Researcher: The target is an LprI-like N-terminal domain-containing protein, named for a lysozyme inhibitor, and the binder is a nanobody. Where do they meet?

Target sequence: MKKLMLALLVLFYGVAHAECKTGNVYSDIECFEKQLKTDKAKMNKIYNKLASNLDSEGKASLENSQKAWLDYRTKQCSGLMGYYGSQAMGAGSHLIILSCEADKTKERLNELKSLDL

Starting nanobody: QVQLVETGGGLVQPGGSLRLSCTASGFTFRDSKMNWVRQAPGKGLEWLSSILGDGSYTTYADSVKGRFTISRDNAKNTLYLQMNSLQPDDTAVYFCARGLYTSGDPSFDYWGQGTQVTVSS

A model of the two together, with the target as the first chain:
Amino acid sequence: MKKLMLALLVLFYGVAHAECKTGNVYSDIECFEKQLKTDKAKMNKIYNKLASNLDSEGKASLENSQKAWLDYRTKQCSGLMGYYGSQAMGAGSHLIILSCEADKTKERLNELKSLDL
Amino acid sequence: QVQLVETGGGLVQPGGSLRLSCTASGFTFRDSKMNWVRQAPGKGLEWLSSILGDGSYTTYADSVKGRFTISRDNAKNTLYLQMNSLQPDDTAVYFCARGLYTSGDPSFDYWGQGTQVTVSS
Repeated sequence: MKKLMLALLVLFYGVAHAECKTGNVYSDIECFEKQLKTDKAKMNKIYNKLASNLDSEGKASLENSQKAWLDYRTKQCSGLMGYYGSQAMGAGSHLIILSCEADKTKERLNELKSLDL
Repeated sequence: QVQLVETGGGLVQPGGSLRLSCTASGFTFRDSKMNWVRQAPGKGLEWLSSILGDGSYTTYADSVKGRFTISRDNAKNTLYLQMNSLQPDDTAVYFCARGLYTSGDPSFDYWGQGTQVTVSS
């Protein structure tokens, strides 16, 4: 059960993060951290582009949406996925959390880009 | 690379004012939401304020609302924090930071080395 649960999580993230799955945990962590930093920078750019076309109400709504998304990502990745990782592997939760954060950040980046008309 | 350099810290008496500056290089400054954060001795990071890339929207932590004002000059690639009515509890190292998130370390992707503000009589 524990090994099967981890294998399923790895398979899902493996499709989204193939370039960061080298089989070395430390190299994979570093790769995801770099990808996450890159996507955060892209998200900052698209966020400011969207905001530049919004009035004050729209800017406040975008800011509130972004804060809610960050809270969700933290609870989902550090909270829920971190819990399952610690129960399944004990020591493996950092890579699971980081992969979750990278995936959610890419999804949010794409969601924001879809609003750029 | 990206560089953020804070200046304008110093020693000030209670009730005094300081204006902090942060000069940015290595990225398109006007495209980035920017932040001020601080770290008091022995404490974690505290987010203070954010400003959109075009300067059109600002937010503040309750602890500094009404006393601090964030602004930017995109022609000079410079972020500012005007700090008024300073109190001893405002003693900290102040950082400018790039990122969308409020306090919580992993949310910012770059910050400077900081500038010390000391409020004491």

Modeller: On a helical surface running from target Lys37 to Thr74, where lysines mix with polar residues such as Asn44 and Asn48 and hydrophobic ones such as Met43 and Leu70. Numbering is sequential along each chain, not an antibody scheme. All structures and binding outcomes here are computed rather than measured.

Researcher: What does mutating binder tyrosine 57 to glutamine, in CDR2, do?

Modeller: It is predicted to diminish binding greatly against the starting design, our reference. Tyr57 lies against target Lys59 and Ala60, whereas the glutamine variant cannot be placed reliably. The ring probably offers a broad surface that a flexible amide lacks.

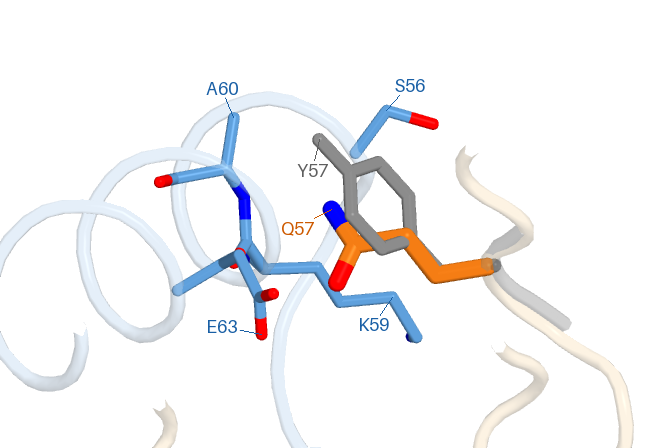
Tyrosine 57 to glutamine, with the old side chain gray, the new one orange, and target Ser56, Lys59, Ala60 and Glu63 blue. The close-ups each come from a single predicted structure, whose polar contacts are dashed; only those that persist from model to model count as bonds in the text.

Researcher: And aspartate 109 to isoleucine, in CDR3?

Modeller: Predicted binding is sharply diminished. Asp109 only grazes target Lys37 and Ala41, yet with isoleucine no dependable complex emerges. Its negative charge may matter near the lysine.

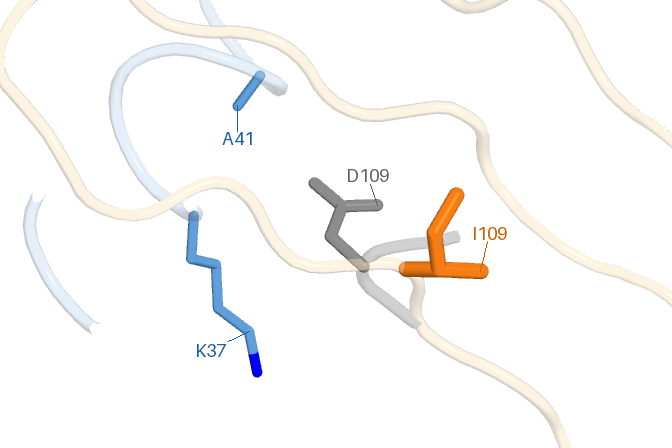
Aspartate 109 to isoleucine, beside target Lys37 and Ala41.

Researcher: What about glycine 53 to aspartate, in CDR2?

Modeller: That is expected to diminish binding severely. Gly53 makes a backbone hydrogen bond with target Asn48, and the variant's placement is uncertain. There may be little room for a side chain, or the loop may need glycine's flexibility.

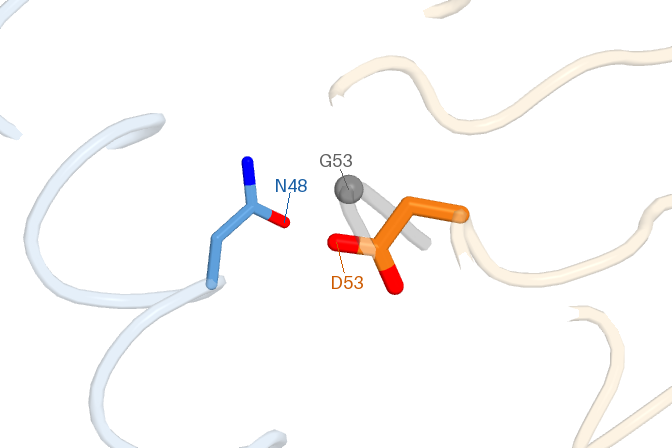
Glycine 53 to aspartate, beside target Asn48.

Researcher: How does aspartate 109 to tryptophan fare?

Modeller: Modelled binding is greatly diminished. The light contact with target Lys37 and Ala41 gives way to no trustworthy arrangement, so a large aromatic surface apparently cannot replace the small acid.

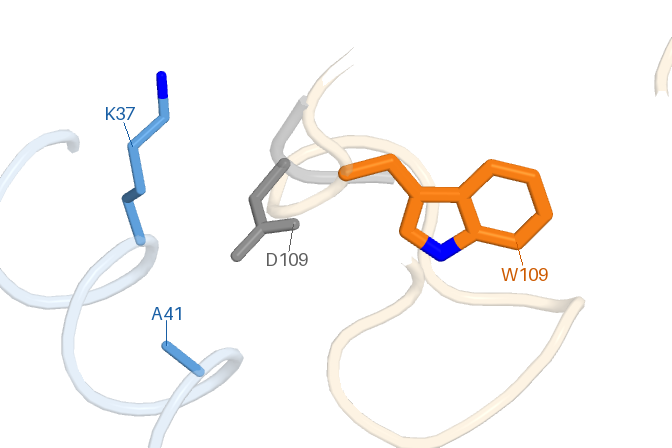
Aspartate 109 to tryptophan, near target Lys37 and Ala41.

Researcher: And serine 107 to glutamine, in CDR3?

Modeller: The mutation is predicted to diminish binding. Ser107 brushes target Lys40 and Leu70, and the glutamine variant has no reliable fit. A longer side chain may be awkward here, though such faint contacts don't establish that.

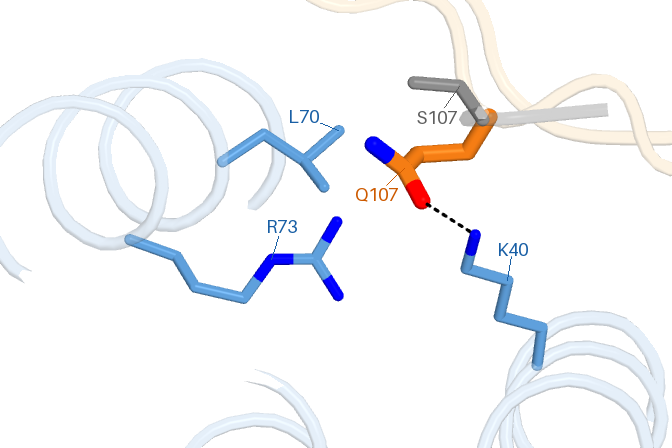
Serine 107 to glutamine, with target Lys40, Leu70 and Arg73.

Researcher: Suppose a variant combines leucine 52 to tyrosine and glycine 53 to glutamine, in CDR2, with serine 107 to tryptophan?

Modeller: Together they diminish predicted binding. In the reference, Leu52 rests against target Tyr47, Ala51 and Lys59, Gly53 bonds to Asn48, and Ser107 skims Lys40 and Leu70. The variant's position is unresolved. All three residues grow, so crowding is plausible, but none can be singled out.

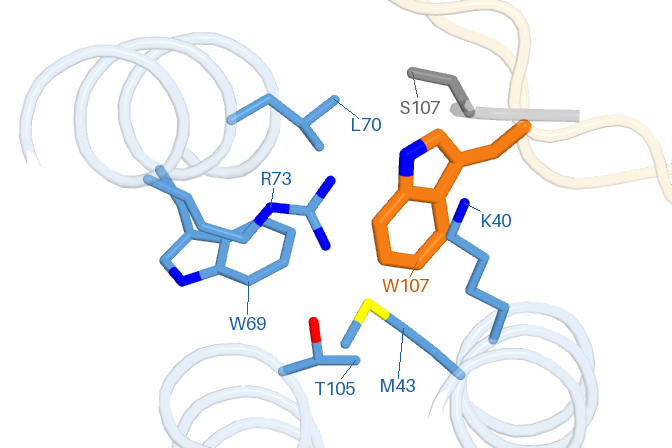
Serine 107 to tryptophan, with target residues including Lys40, Trp69, Leu70 and Arg73.

Researcher: What happens with leucine 100 to tyrosine, in CDR3?

Modeller: Binding is predicted to diminish steeply. Leu100 nestles against target Met43, Asn44 and Tyr47, while tyrosine yields no convincing complex. That largely hydrophobic patch may not accommodate a longer, rigid ring with a polar tip.

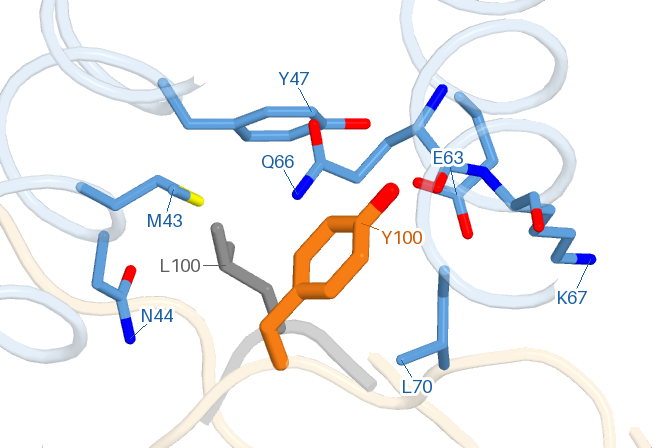
Leucine 100 to tyrosine, with target residues including Met43, Asn44 and Tyr47.

Researcher: And lysine 33 to threonine, in CDR1?

Modeller: This is predicted to boost binding greatly, and the variant becomes the reference. Lys33 has a backbone hydrogen bond to target Asn44 and a salt bridge with Glu63. Thr33 gives up the bridge, keeps the backbone bond, and adds hydrogen bonds to Asn44 and Asn48. A short hydroxyl side chain seems to suit these asparagines better than a long, charged one.

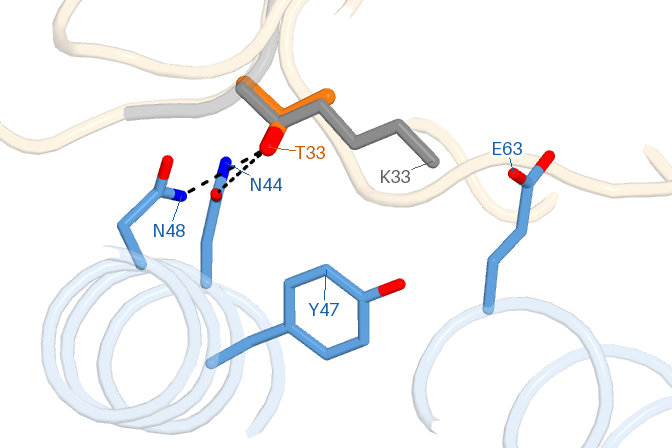
Lysine 33 to threonine, among target Asn44, Tyr47, Asn48 and Glu63.

Researcher: What about tyrosine 101 to alanine, in CDR3?

Modeller: It boosts predicted binding and joins Thr33 in the reference. Tyr101 leans on target Trp69 and Leu70 in the starting design, but only grazes Leu70 once Thr33 is present. Ala101 makes no lasting contact, while binder Tyr57 gains packing against target Glu63. Removing an underused ring may let the nanobody settle more closely.

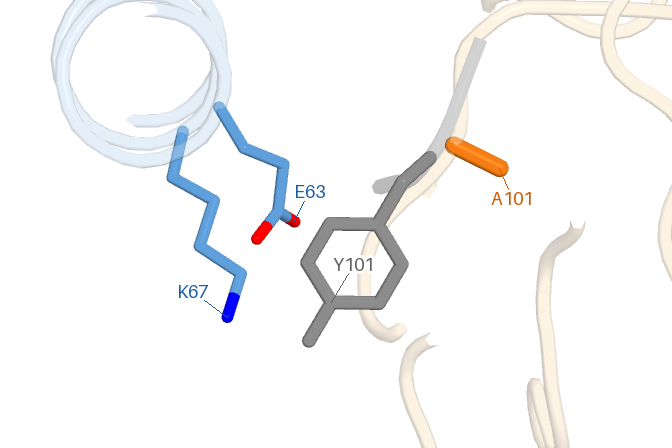
Tyrosine 101 to alanine, with target Glu63 and Lys67.

Researcher: How about serine 32 to tyrosine in CDR1, with aspartate 105 to methionine and aspartate 109 to tyrosine in CDR3?

Modeller: That combination is expected to diminish binding heavily. In the reference, Ser32 skims target Asn44 and Asn48, Asp105 meets Leu70 and forms a salt bridge with Arg73, and Asp109 brushes Lys37, Lys40 and Ala41. The variant cannot be positioned with confidence. Losing two acids beside basic residues is a plausible cause, though the effects aren't separated.

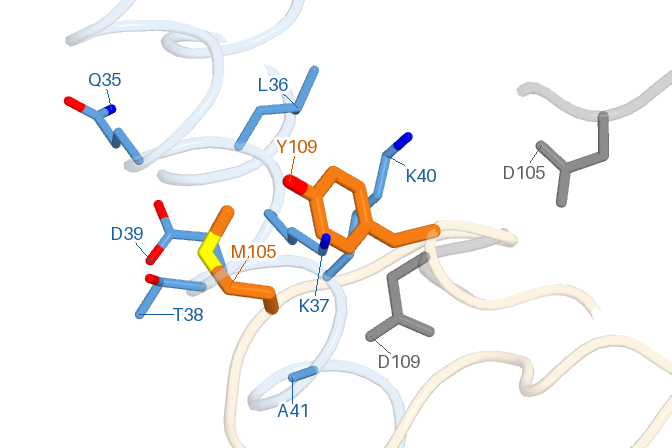
Aspartate 105 to methionine and aspartate 109 to tyrosine, with target residues including Lys37, Lys40 and Ala41.

Researcher: And serine 32 to threonine alone?

Modeller: Predicted binding is essentially unchanged, so the reference keeps serine. Thr32 sits against target Asn44, where Ser32 only brushes Asn44 and Asn48, but the extra methyl group brings no evident benefit.

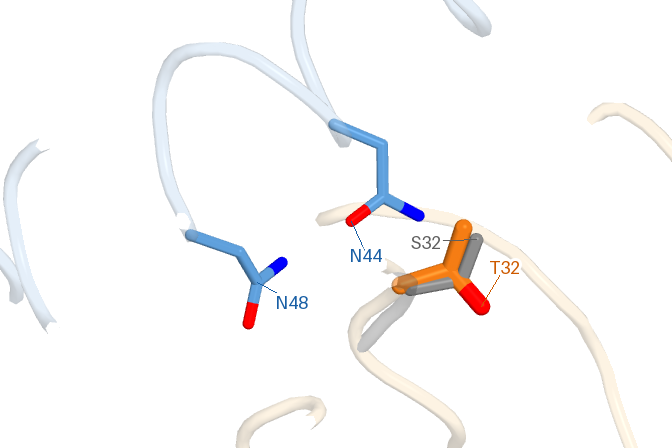
Serine 32 to threonine, beside target Asn44 and Asn48.

Researcher: What does aspartate 109 to serine do?

Modeller: It greatly diminishes computed binding. Asp109 lies just within reach of target Lys37, Lys40 and Ala41, and serine leaves the complex ill defined. Being small and polar is apparently not enough.

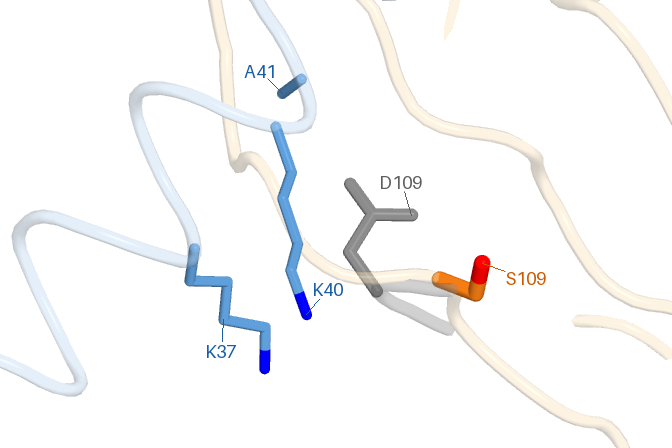
Aspartate 109 to serine, near target Lys37, Lys40 and Ala41.

Researcher: And aspartate 109 to alanine?

Modeller: Again, binding is predicted to diminish sharply, with no dependable placement against those same target residues. Every replacement at this position removes a negative charge, whatever its size. I infer that attraction to target Lys37 and Lys40 matters, although the sparse contacts don't explain so large an effect, and aspartate might instead support the loop's shape.

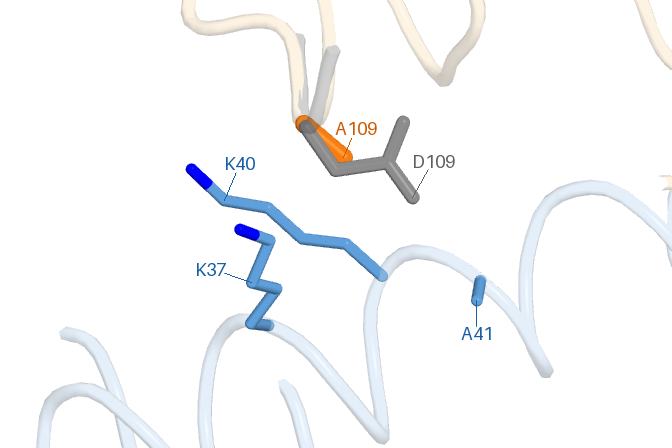
Aspartate 109 to alanine, near target Lys37, Lys40 and Ala41.

Researcher: What about serine 32 to tyrosine, with leucine 52 to valine and serine 56 to aspartate in CDR2?

Modeller: The set is predicted to boost binding, and all three enter the reference. Tyr32 spreads across target Ala41, Asn44 and Lys45, where serine hardly reaches Asn44 and Asn48. Val52 trades leucine's packing against Tyr47, Ala51 and Lys59 for glancing contact with Tyr47 and Asn48. Asp56 turns a faint touch on Lys59 into a salt bridge, and binder Leu100 now also meets target Gln66. The added ring and charge may outweigh the lost packing, but no mutation can take individual credit.

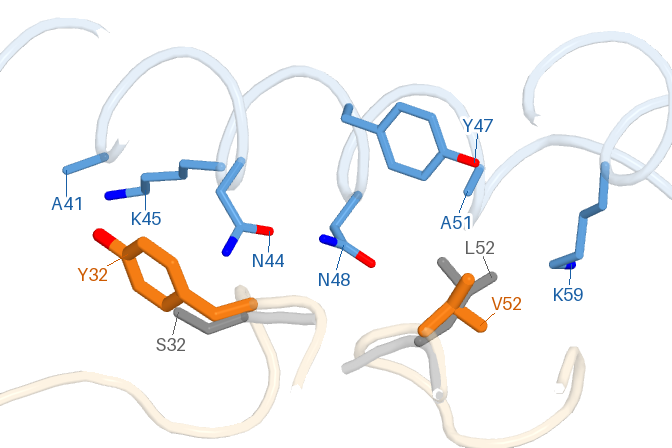
Serine 32 to tyrosine and leucine 52 to valine, with target residues including Ala41, Asn44, Lys45 and Tyr47.

Researcher: How does tyrosine 57 to asparagine compare?

Modeller: Expected binding is greatly diminished. Tyr57 covers target Lys59, Ala60 and Glu63, and the asparagine variant finds no reliable fit. As with glutamine, an amide seems a poor substitute for the ring.

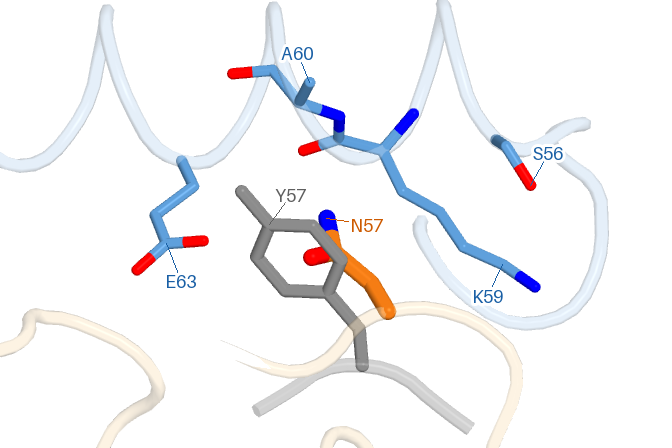
Tyrosine 57 to asparagine, with target Ser56, Lys59, Ala60 and Glu63.

Researcher: And tyrosine 32 to serine, leucine 100 to proline and serine 107 to aspartate together?

Modeller: They are predicted to diminish binding greatly. Ser32 merely skims target Asn44 and Asn48, giving up tyrosine's packing. Pro100 keeps Asn44 and Tyr47 but loses Met43 and Gln66. Asp107 replaces a hydrogen bond to Arg73 with salt bridges to Lys40 and Arg73, plus contact with Leu70.

Elsewhere, binder Asp31 swaps packing against target Lys45 for a backbone hydrogen bond to Asn48, and binder Thr59 gains a hydrogen bond to Glu63. Binder Thr102 loses contact with target Lys67, and binder Asp105 its bond to Thr74. The new polar contacts apparently don't repay the lost packing, and proline may distort CDR3, but the mutations aren't isolated.

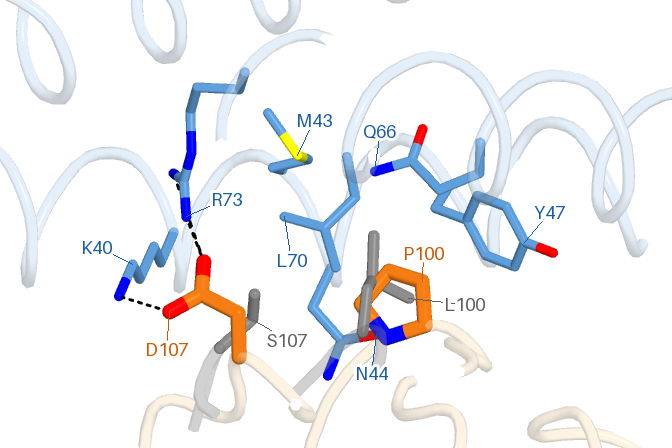
Leucine 100 to proline and serine 107 to aspartate, with target residues including Lys40, Asn44, Tyr47 and Arg73.

Researcher: Which design ranks highest overall?

Modeller: The one carrying Tyr32, Thr33, Val52, Asp56 and Ala101. Together these are predicted to boost binding greatly over the start, with a confidently modelled interface.

Its sequence: QVQLVETGGGLVQPGGSLRLSCTASGFTFRDYTMNWVRQAPGKGLEWLSSIVGDGDYTTYADSVKGRFTISRDNAKNTLYLQMNSLQPDDTAVYFCARGLATSGDPSFDYWGQGTQVTVSS

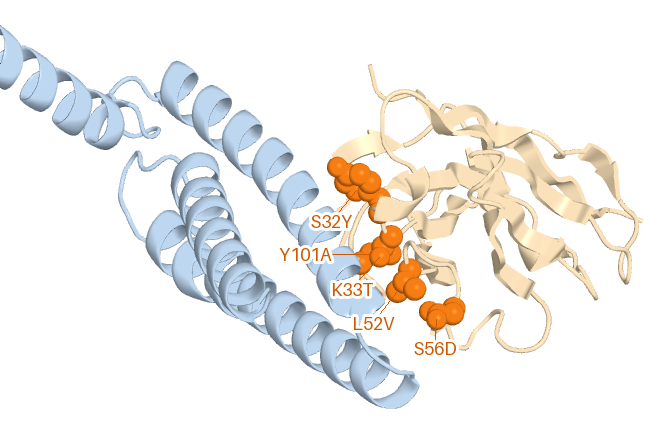
The whole final complex, with the target pale blue, the binder pale orange, and side chains that differ from the start as orange spheres.

Researcher: What does this target want from a binder?

Modeller: The predictions favor small residues facing target Asn44 and Asn48, with binder Thr33 and Gly53 supplying hydrogen bonds. For packing, they favor an aliphatic Leu100 against target Met43 and Tyr47, and an aromatic Tyr57 over target Lys59, Ala60 and Glu63. Binder Tyr32 adds surface, though its support comes only from combined mutations.

Acids appear to suit the target's basic residues: binder Asp54 and Asp56 pair with Lys59, Asp105 pairs with Arg73, and Asp109 sits near Lys37 and Lys40. Within the binder, the predictions prefer alanine to tyrosine at 101 and keep serine at 107. They argue against lysine at 33, a side chain at 53, amides at 57, tyrosine at 100, sacrificing central packing for extra salt bridges, and replacing Asp109, however minor its contacts look.